Target, a membrane-bound protein (possibly a single domain of it): MTNNFTQEVKKELLARVTELKDKFMKSEGFSSPFEYDWDEGVSAHFDFLQYGIRNGNPSIIAAVCDLTYNDDLHFFVADILKELTEKGIIK

Starting nanobody binder, numbered sequentially along its chain: DVQLVESGGGLVQPGGSLRLSCAASGFTFSLYLMGWFRQAPGKEREFIGAISGDDGTTFYAVSEWGRFTISRDNSKNTLYLQMNSLRPEDTAVYYCAARGEYDPDVPYRKTYWGQGTLVTVSS

Computed backbone of the complex, before any changes:
């Protein structure tokens, strides 16, 4: 119940988050993903989202939606939650 | 006792190809971001590209334009860099790098580095 994520679902979602994080961090002037765990704020929200997906924990995923002020990340997480609900993976 | 050991460097003519390998041990390979950097004499270490552990997403430096391909084989704990159409400007020591994916139970994330392997592109 708390972990209905298949490895294929996790891999697909992680790839999407990772690409969004890369795009965002590059727009902030970072040159490599080895720098992306830099600080608090939006970078940390991406990290926490990836952690929640990796562990199949929908409560963590939902928390990122509530915590972030970054519009792209907020709507992305909201879309993921809607998608997972429609597929019956969560809720 | 994290270890990263690069191999496959050597002398190659311009236009040639070379495949570098990085053998990793001392950590759960599939949970680590793996990447390649290079450092030419007198220059700062330059990011080439990376590949994430569990989703396989690849990242390439903005200056990289299709000549290099990063891959990994999690069953062999090995990271690869395929380099094609090599140029004298690619002459550098190439380094393997590793960093664990985010985990709130790990108080910090450290980047581990290999010893490097020399690639010389010269006629």
């Amino acid at each position: 119940m708390t972990n209905n994520f298949t490895q294929e679902v996790k891999k697909e979602l992680l790839a999407r988050v990772t690409e969004l994080k890369d795009k965002f961090m590059k727009s902030e002037g970072f040159s490599s993903p080895f720098e992306y765990d830099w600080d608090e704020g939006v970078s940390a929200h991406f990290d926490f989202l990836q952690y929640g997906i990796r562990n199949g924990n929908p409560s963590i995923i939902a928390a990122v939606c509530d915590l972030t002020y970054n519009d792209d990340l907020h709507f992305f997480v909201a879309d993921i939650l809607k998608e997972l609900t429609e597929k019956g993976i969560i809720k | 006792d994290v270890q990263l050991v690069e191999s496959g460097g050597g002398l190659v003519q311009p236009g040639g190809s070379l495949r570098l390998s990085c053998a990793a041990s001392g950590f759960t390979f599939s949970l680590y971001l793996m990447g390649w950097f290079r450092q030419a004499p007198g220059k700062e270490r330059e990011f080439i590209g990376a590949i994430s552990g569990d989703d396989g997403t690849t990242f390439y430096a903005v200056s990289e334009w299709g000549r290099f391909t990063i891959s990994r084989d999690n069953s062999k704990n090995t990271l690869y860099l395929q380099m094609n159409s090599l140029r004298p400007e690619d002459t550098a020591v190439y380094y393997c790098a590793a960093r664990g994916e985010y985990d709130p139970d790990v108080p910090y994330r450290k980047t581990y580095w290999g010893q490097g392997t020399l690639v010389t592109v010269s006629s």

Nothing was measured in a laboratory: every structure and every outcome described here was a computed prediction.

## Mutant 1: P104Y

In the starting design, which served as the first reference, P104 of the binder's CDR3 loop rested against target Y51. Swapping it for tyrosine was predicted to be severely damaging. No reliable binding pose emerged, so the cause could only be inferred: the loop may have needed proline's compact ring or its backbone restraint.

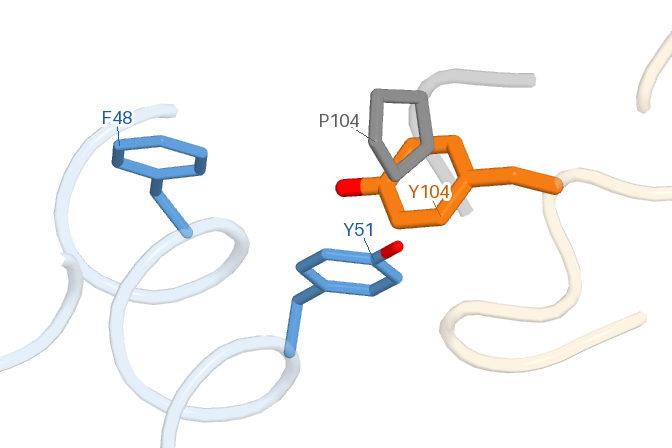
P104Y overlaid on the reference pose, with the old side chain gray, the new one orange, and target F48 and Y51 blue. In every panel, a dashed line is a polar contact in that particular model; some don't hold up in repeat predictions, and the text doesn't count them.

## Mutant 2: L33K/R99K/P104G

Binder L33, in CDR1, touched target P33 and F34. In CDR3, R99 hydrogen-bonded to the backbone of target F34 and formed a salt bridge with target D37, while P104 met target Y51. Predicted binding was reduced, and the pose became uncertain. Burying a lysine or loosening CDR3 might have been responsible.

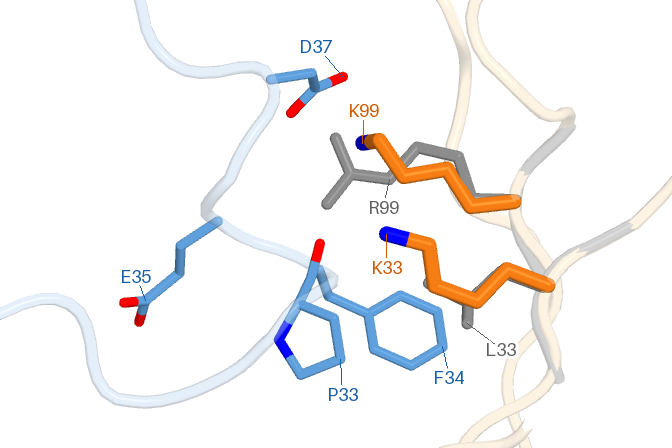
R99K and L33K overlaid on the reference pose near target P33, F34 and D37.

## Mutant 3: T57E/R99T/G100R

Binder T57, in CDR2, lay against target T18, binder R99 held target F34 and D37, and binder G100 had no consistent partner. The combination was predicted to be highly damaging. With no dependable model of the complex, the effects of the three charge changes could not be separated.

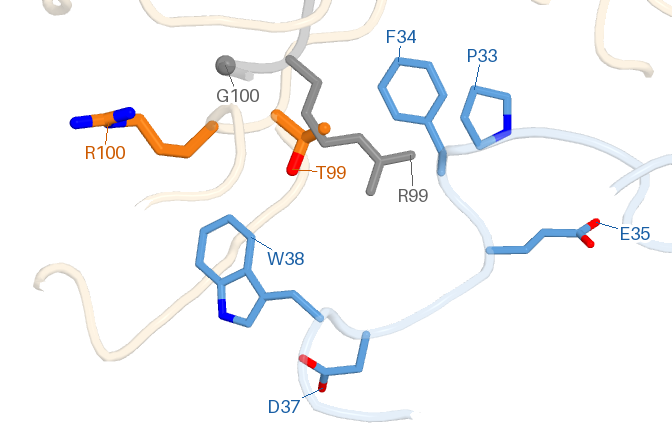
R99T and G100R beside target F34, D37 and W38.

## Mutant 4: Y102N

Binder Y102 nestled against target D47, F48 and Y51, and its backbone hydrogen-bonded to target R54. With asparagine there, predicted binding was sharply reduced. The binder could not be placed reliably, plausibly because a small polar amide could not cover the aromatic patch as a ring had.

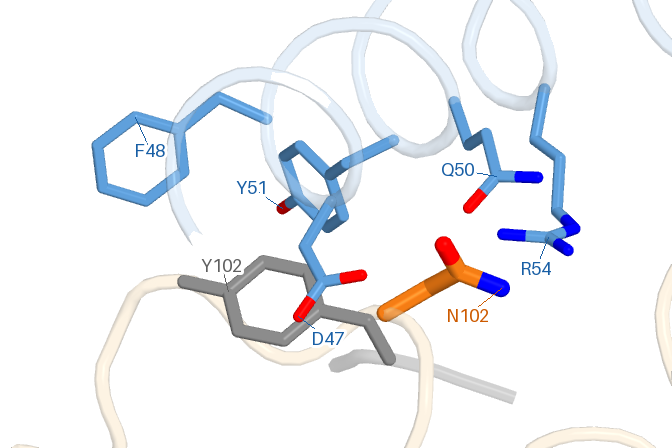
Y102N among target D47, F48, Y51 and R54.

## Mutant 5: R99I/Y102H/D103E

Within CDR3, R99 engaged target F34 and D37, Y102 covered the patch around target F48, and D103 grazed target Y51. Swapping all three was predicted to be very damaging and left no trustworthy pose. Several neighboring contacts may have been disturbed at once, so no single swap could be blamed.

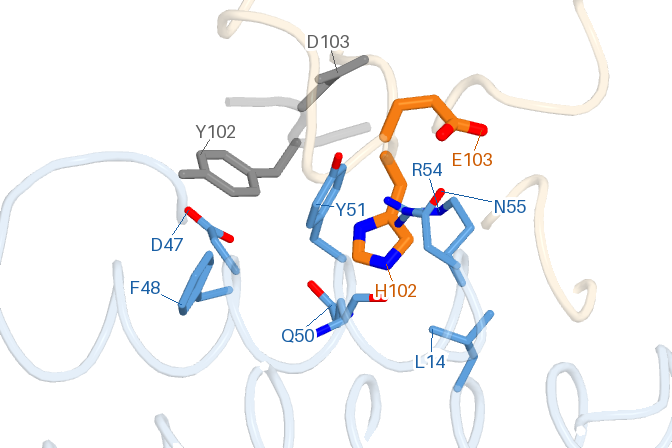
Y102H and D103E overlaid on the reference pose near target D47, F48 and Y51.

## Mutant 6: D55W

In CDR2, D55 sat against L14 and A15 of a target helix and hydrogen-bonded to target T18. Tryptophan was predicted to be advantageous, and this mutant became the reference.

W55 kept the hydrogen bond and lay against target K11, L14 and R54. Lysine and arginine have long aliphatic stems, so together with leucine they probably offered a good surface for a broad ring. This apparently outweighed the loss of two other interactions, binder D54's salt bridge to target R54 and binder F47's contact with target F34.

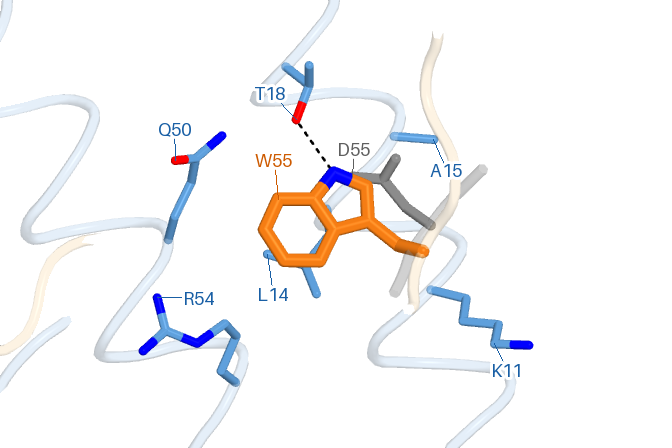
D55W beside target K11, L14, T18 and R54.

## Mutant 7: F59V/R99V/V106W

Binder F59, in CDR2, spanned target T18, D22 and P33. In CDR3, R99 still held target F34 and D37, whereas V106 made no lasting contact. Predicted binding was greatly reduced, with no convincing pose. Shortening two contacting side chains together may have removed more support than this reference could spare.

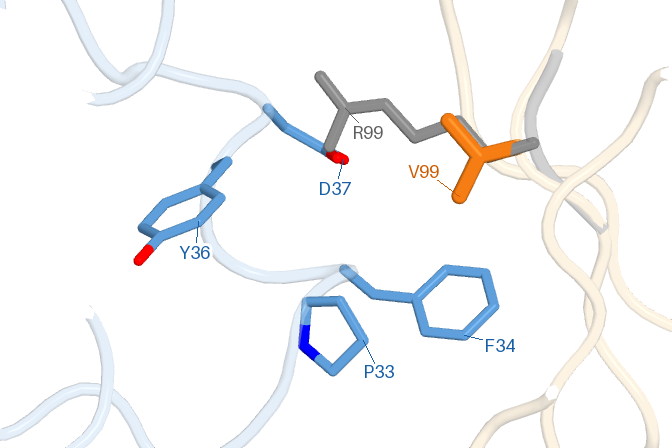
R99V overlaid on the reference pose near target F34, Y36 and D37.

## Mutant 8: W55D/T57D/R99K

Binder W55 touched target K11, L14, T18 and R54, binder T57 touched target T18, and binder R99 paired with target D37. These swaps were predicted to be strongly damaging. The pose was unresolved, but possible causes included losing the ring and replacing arginine with lysine, which keeps the charge but changes the hydrogen-bonding geometry.

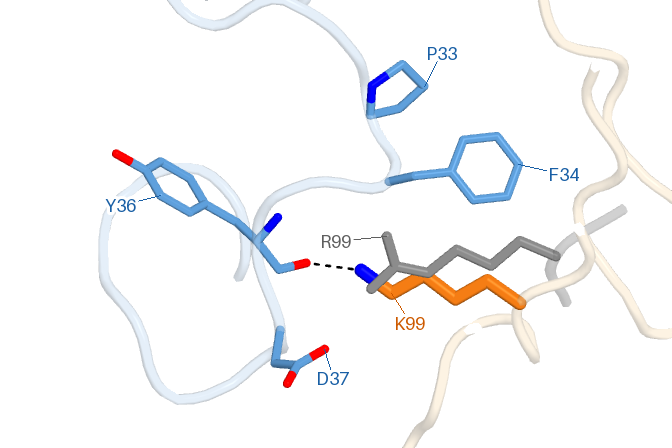
R99K beside target P33, F34, Y36 and D37.

## Mutant 9: P104I

Binder P104, still in contact with target Y51, was swapped for isoleucine. Predicted binding was again steeply reduced, and no clear pose was found. Since both an aromatic and an aliphatic replacement had fared badly, proline probably contributed loop shape as well as nonpolar surface.

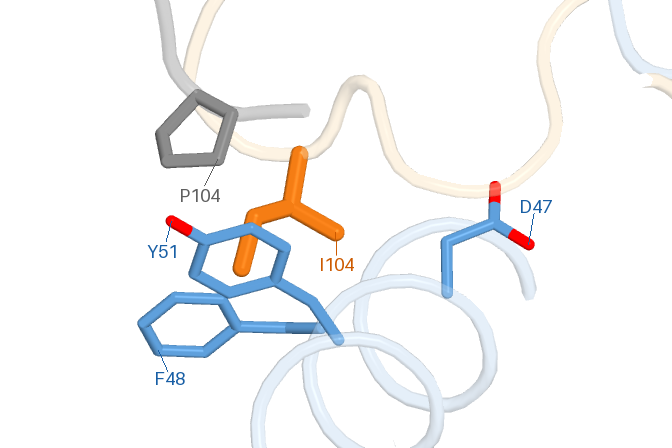
P104I overlaid on the reference pose near target D47, F48 and Y51.

## Mutant 10: T57F/F59V/G100R

In CDR2, T57 touched target T18 and F59 touched target T18, D22 and P33; in CDR3, G100 lacked a regular partner. Predicted binding was improved, and all three swaps joined W55 in the reference.

F57 lay along target K11, L14 and A15, V59 retained target D22 and P33, and R100 only brushed target W38. Binder D54 and F47 regained their lost interactions, and the backbone of binder Y60 hydrogen-bonded to target K26. Meanwhile, binder R99 let go of target D37, and binder Y102 lost its backbone bond to target R54. Fuller coverage of the helix was a plausible source of the gain, although no swap was tested alone.

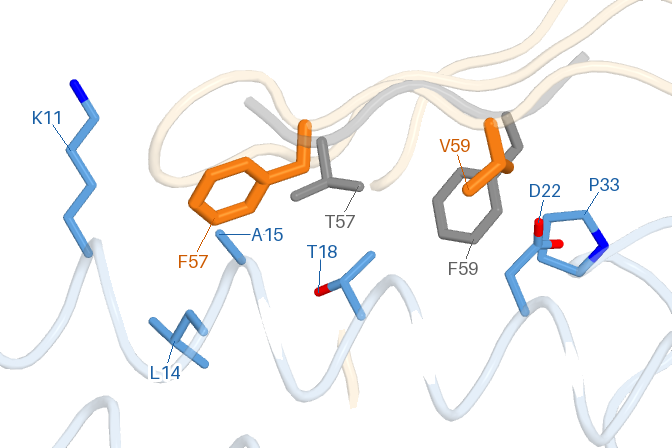
F59V and T57F beside target K11, L14, A15, D22 and P33.

## Mutant 11: W55Y/R99V/V106W

By now binder W55 lay against target Q7, K10, K11 and L14. Binder R99 touched target F34 and hydrogen-bonded to the backbone there and at target Y36, while binder V106 skimmed target W38. The set was predicted to be advantageous and was carried into the reference.

Y55 hydrogen-bonded to target Q7 and kept the other helix contacts, V99 stayed against target F34, and W106 settled onto target W38. Binder E101 added contact with target R54, and binder R109 gained a hydrogen bond to the backbone of target P33, though it also neared the like-charged target K21. R99V and V106W had both appeared in mutant 7, so context seemed to matter: arginine may have been easier to replace once its salt bridge was gone.

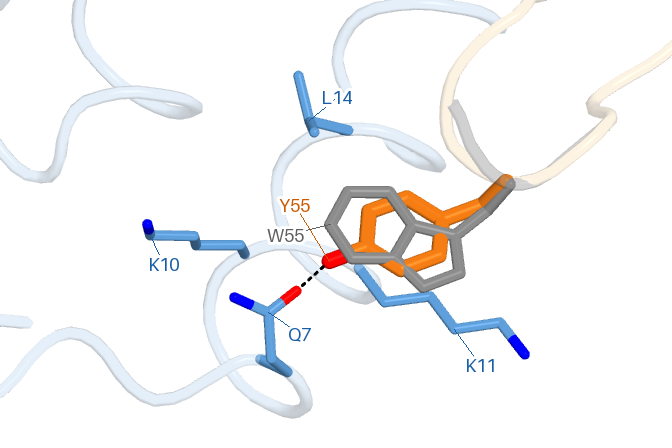
W55Y beside target Q7, K10, K11 and L14.

## Mutant 12: A50Y/Y55W/A97V

Binder A50, in CDR2, scarcely reached target P33 and F34. Binder Y55 hydrogen-bonded to target Q7, and A97, in CDR3, touched target F34. Enlarging all three was predicted to be severely damaging.

Y50 now met target P33 and F34, V97 met target F34, and W55 stayed on the helix without the hydrogen bond. Binder T111 gained a bond to the backbone of target F34, but binder D54, F57 and W106 lost their interactions with target R54, T18 and W38, respectively. Extra bulk around target F34 may have shifted the whole binder.

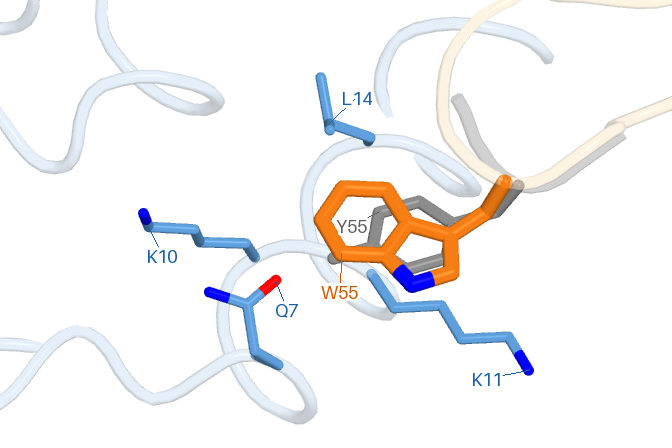
Y55W beside target Q7, K10, K11 and L14.

## Mutant 13: Y55D

Binder Y55, which contacted target Q7, K10, K11 and L14, was returned to the original aspartate. Predicted binding was greatly reduced, and the pose became unreliable. In agreement with mutant 6, this site seemed to favor an aromatic surface over a negative charge, despite the nearby lysines.

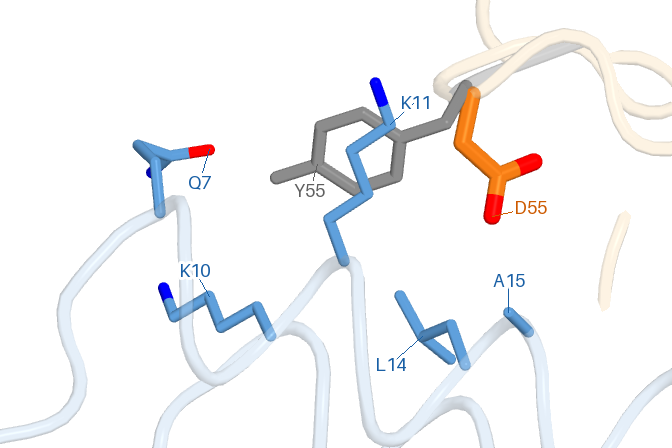
Y55D overlaid on the reference pose near target Q7, K10, K11 and L14.

## Mutant 14: L33K

Binder L33 rested on target P33 and F34. Lysine, this time introduced alone, was predicted to be highly damaging. No credible complex was obtained, probably because the charged group would have had to shed water against two nonpolar rings.

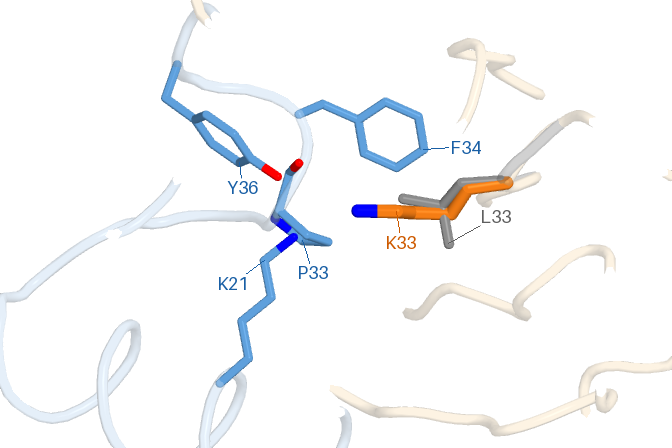
L33K overlaid on the reference pose near target K21, P33, F34 and Y36.

## Mutant 15: D103E

Binder D103, which leaned on target Y51, was lengthened by one methylene group. Predicted binding was sharply reduced. E103 still touched target Y51, while binder R109 lost its backbone hydrogen bond to target D37 and moved away from target K21. These modest changes did not explain so large an effect.

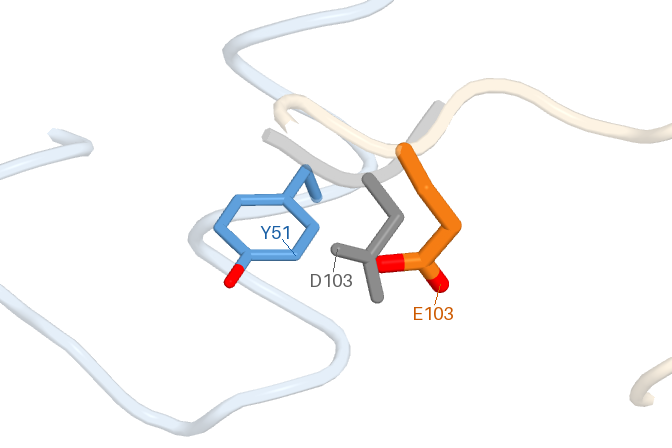
D103E beside target Y51.

## Mutant 16: T111M

Binder T111, late in CDR3, bordered target F34. Methionine in its place was predicted to be strongly damaging. M111 kept that contact, but binder E101 and W106 no longer rested against target R54 and W38, respectively. The longer side chain may have displaced the loop.

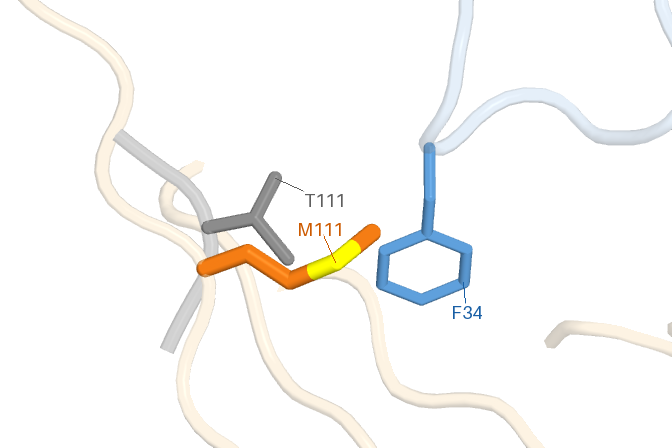
T111M beside target F34.

## Mutant 17: Y102A

Binder Y102 now touched target W38, D47, F48 and Y51. Trimming it to alanine reduced predicted binding. A102 reached only target D47, and binder W106 also lost target W38. Together with mutant 4, this suggested that the ring was valuable for filling the space among the target's aromatic residues.

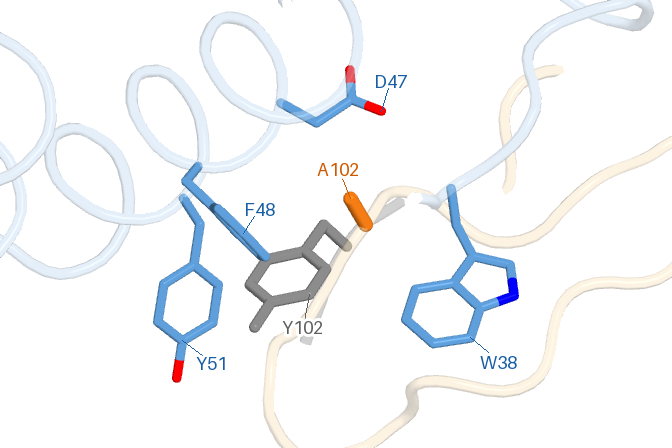
Y102A among target W38, D47, F48 and Y51.

## Mutant 18: D54N/Y55F/R100N

Binder D54 formed a salt bridge with target R54, binder Y55 hydrogen-bonded to target Q7, and binder R100 lightly touched target W38. The swaps were predicted to be very damaging, with no well-defined pose. Removing the aspartate's charge and the tyrosine's hydroxyl could both have contributed, but neither change was isolated.

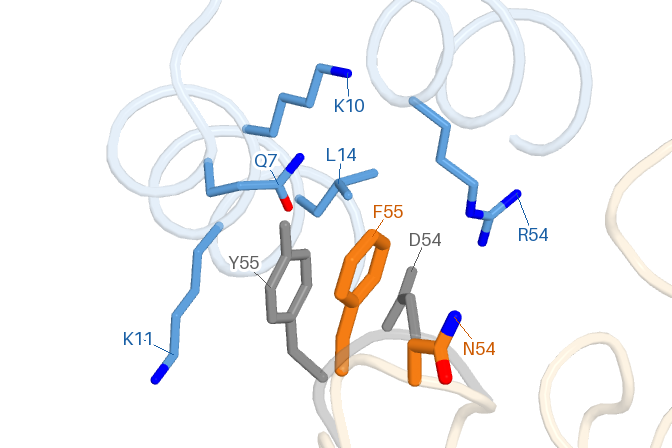
Y55F and D54N overlaid on the reference pose near target Q7, L14 and R54.

## Mutant 19: M34D/R100G/R109T

Binder M34, in CDR1, and R100 made only glancing contact with target F34 and W38, respectively. Binder R109 lay along target Y36, D37 and W38, hydrogen-bonded to that loop and formed a salt bridge with target D47. Predicted binding was heavily reduced, and the binder's position was uncertain. Losing the R109 network was a likely cause, though aspartate at the usually buried binder position 34 might also have disturbed the fold.

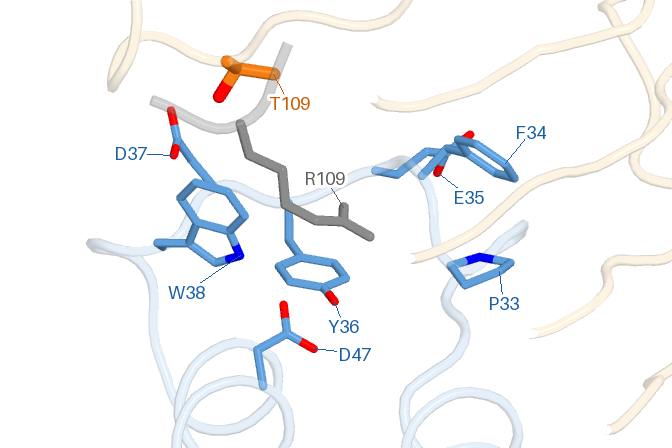
R109T overlaid on the reference pose near target P33, Y36, D37, W38 and D47.

## The resulting design

The best design was mutant 11, which carried D55Y/T57F/F59V/R99V/G100R/V106W and had greatly improved predicted binding relative to the start.

Its sequence: DVQLVESGGGLVQPGGSLRLSCAASGFTFSLYLMGWFRQAPGKEREFIGAISGDYGFTVYAVSEWGRFTISRDNSKNTLYLQMNSLRPEDTAVYYCAAVREYDPDWPYRKTYWGQGTLVTVSS

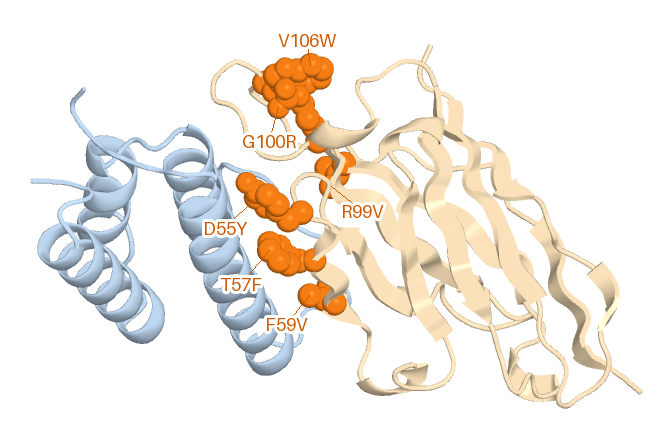
The final complex, with the target pale blue, the binder pale orange and side chains that differ from the start as orange spheres.

## What the predictions favored

Along the target helix from Q7 to T18, the predictions favored aromatic side chains in CDR2. The evidence was clearest at binder position 55, where tryptophan and tyrosine each outperformed aspartate. Binder F57 was favored only as part of a set, as were V59, V99, R100 and W106.

Around target P33 and F34, the preferred surface was snug and largely nonpolar, formed by binder L33, A97, V99 and T111 with framework F37 and F47. Target W38, F48 and Y51 were best served by an aromatic ring at binder position 102, aspartate at 103 and proline at 104, with W106 alongside. The best design also kept acidic binder D54 and E101 opposite target R54, and binder R109 reaching target D47.

The changes to avoid, according to the predictions, were a positive charge at binder position 33, added bulk around target F34, a small side chain at binder position 102, and swaps at binder positions 103 and 104, even one as conservative as D103E.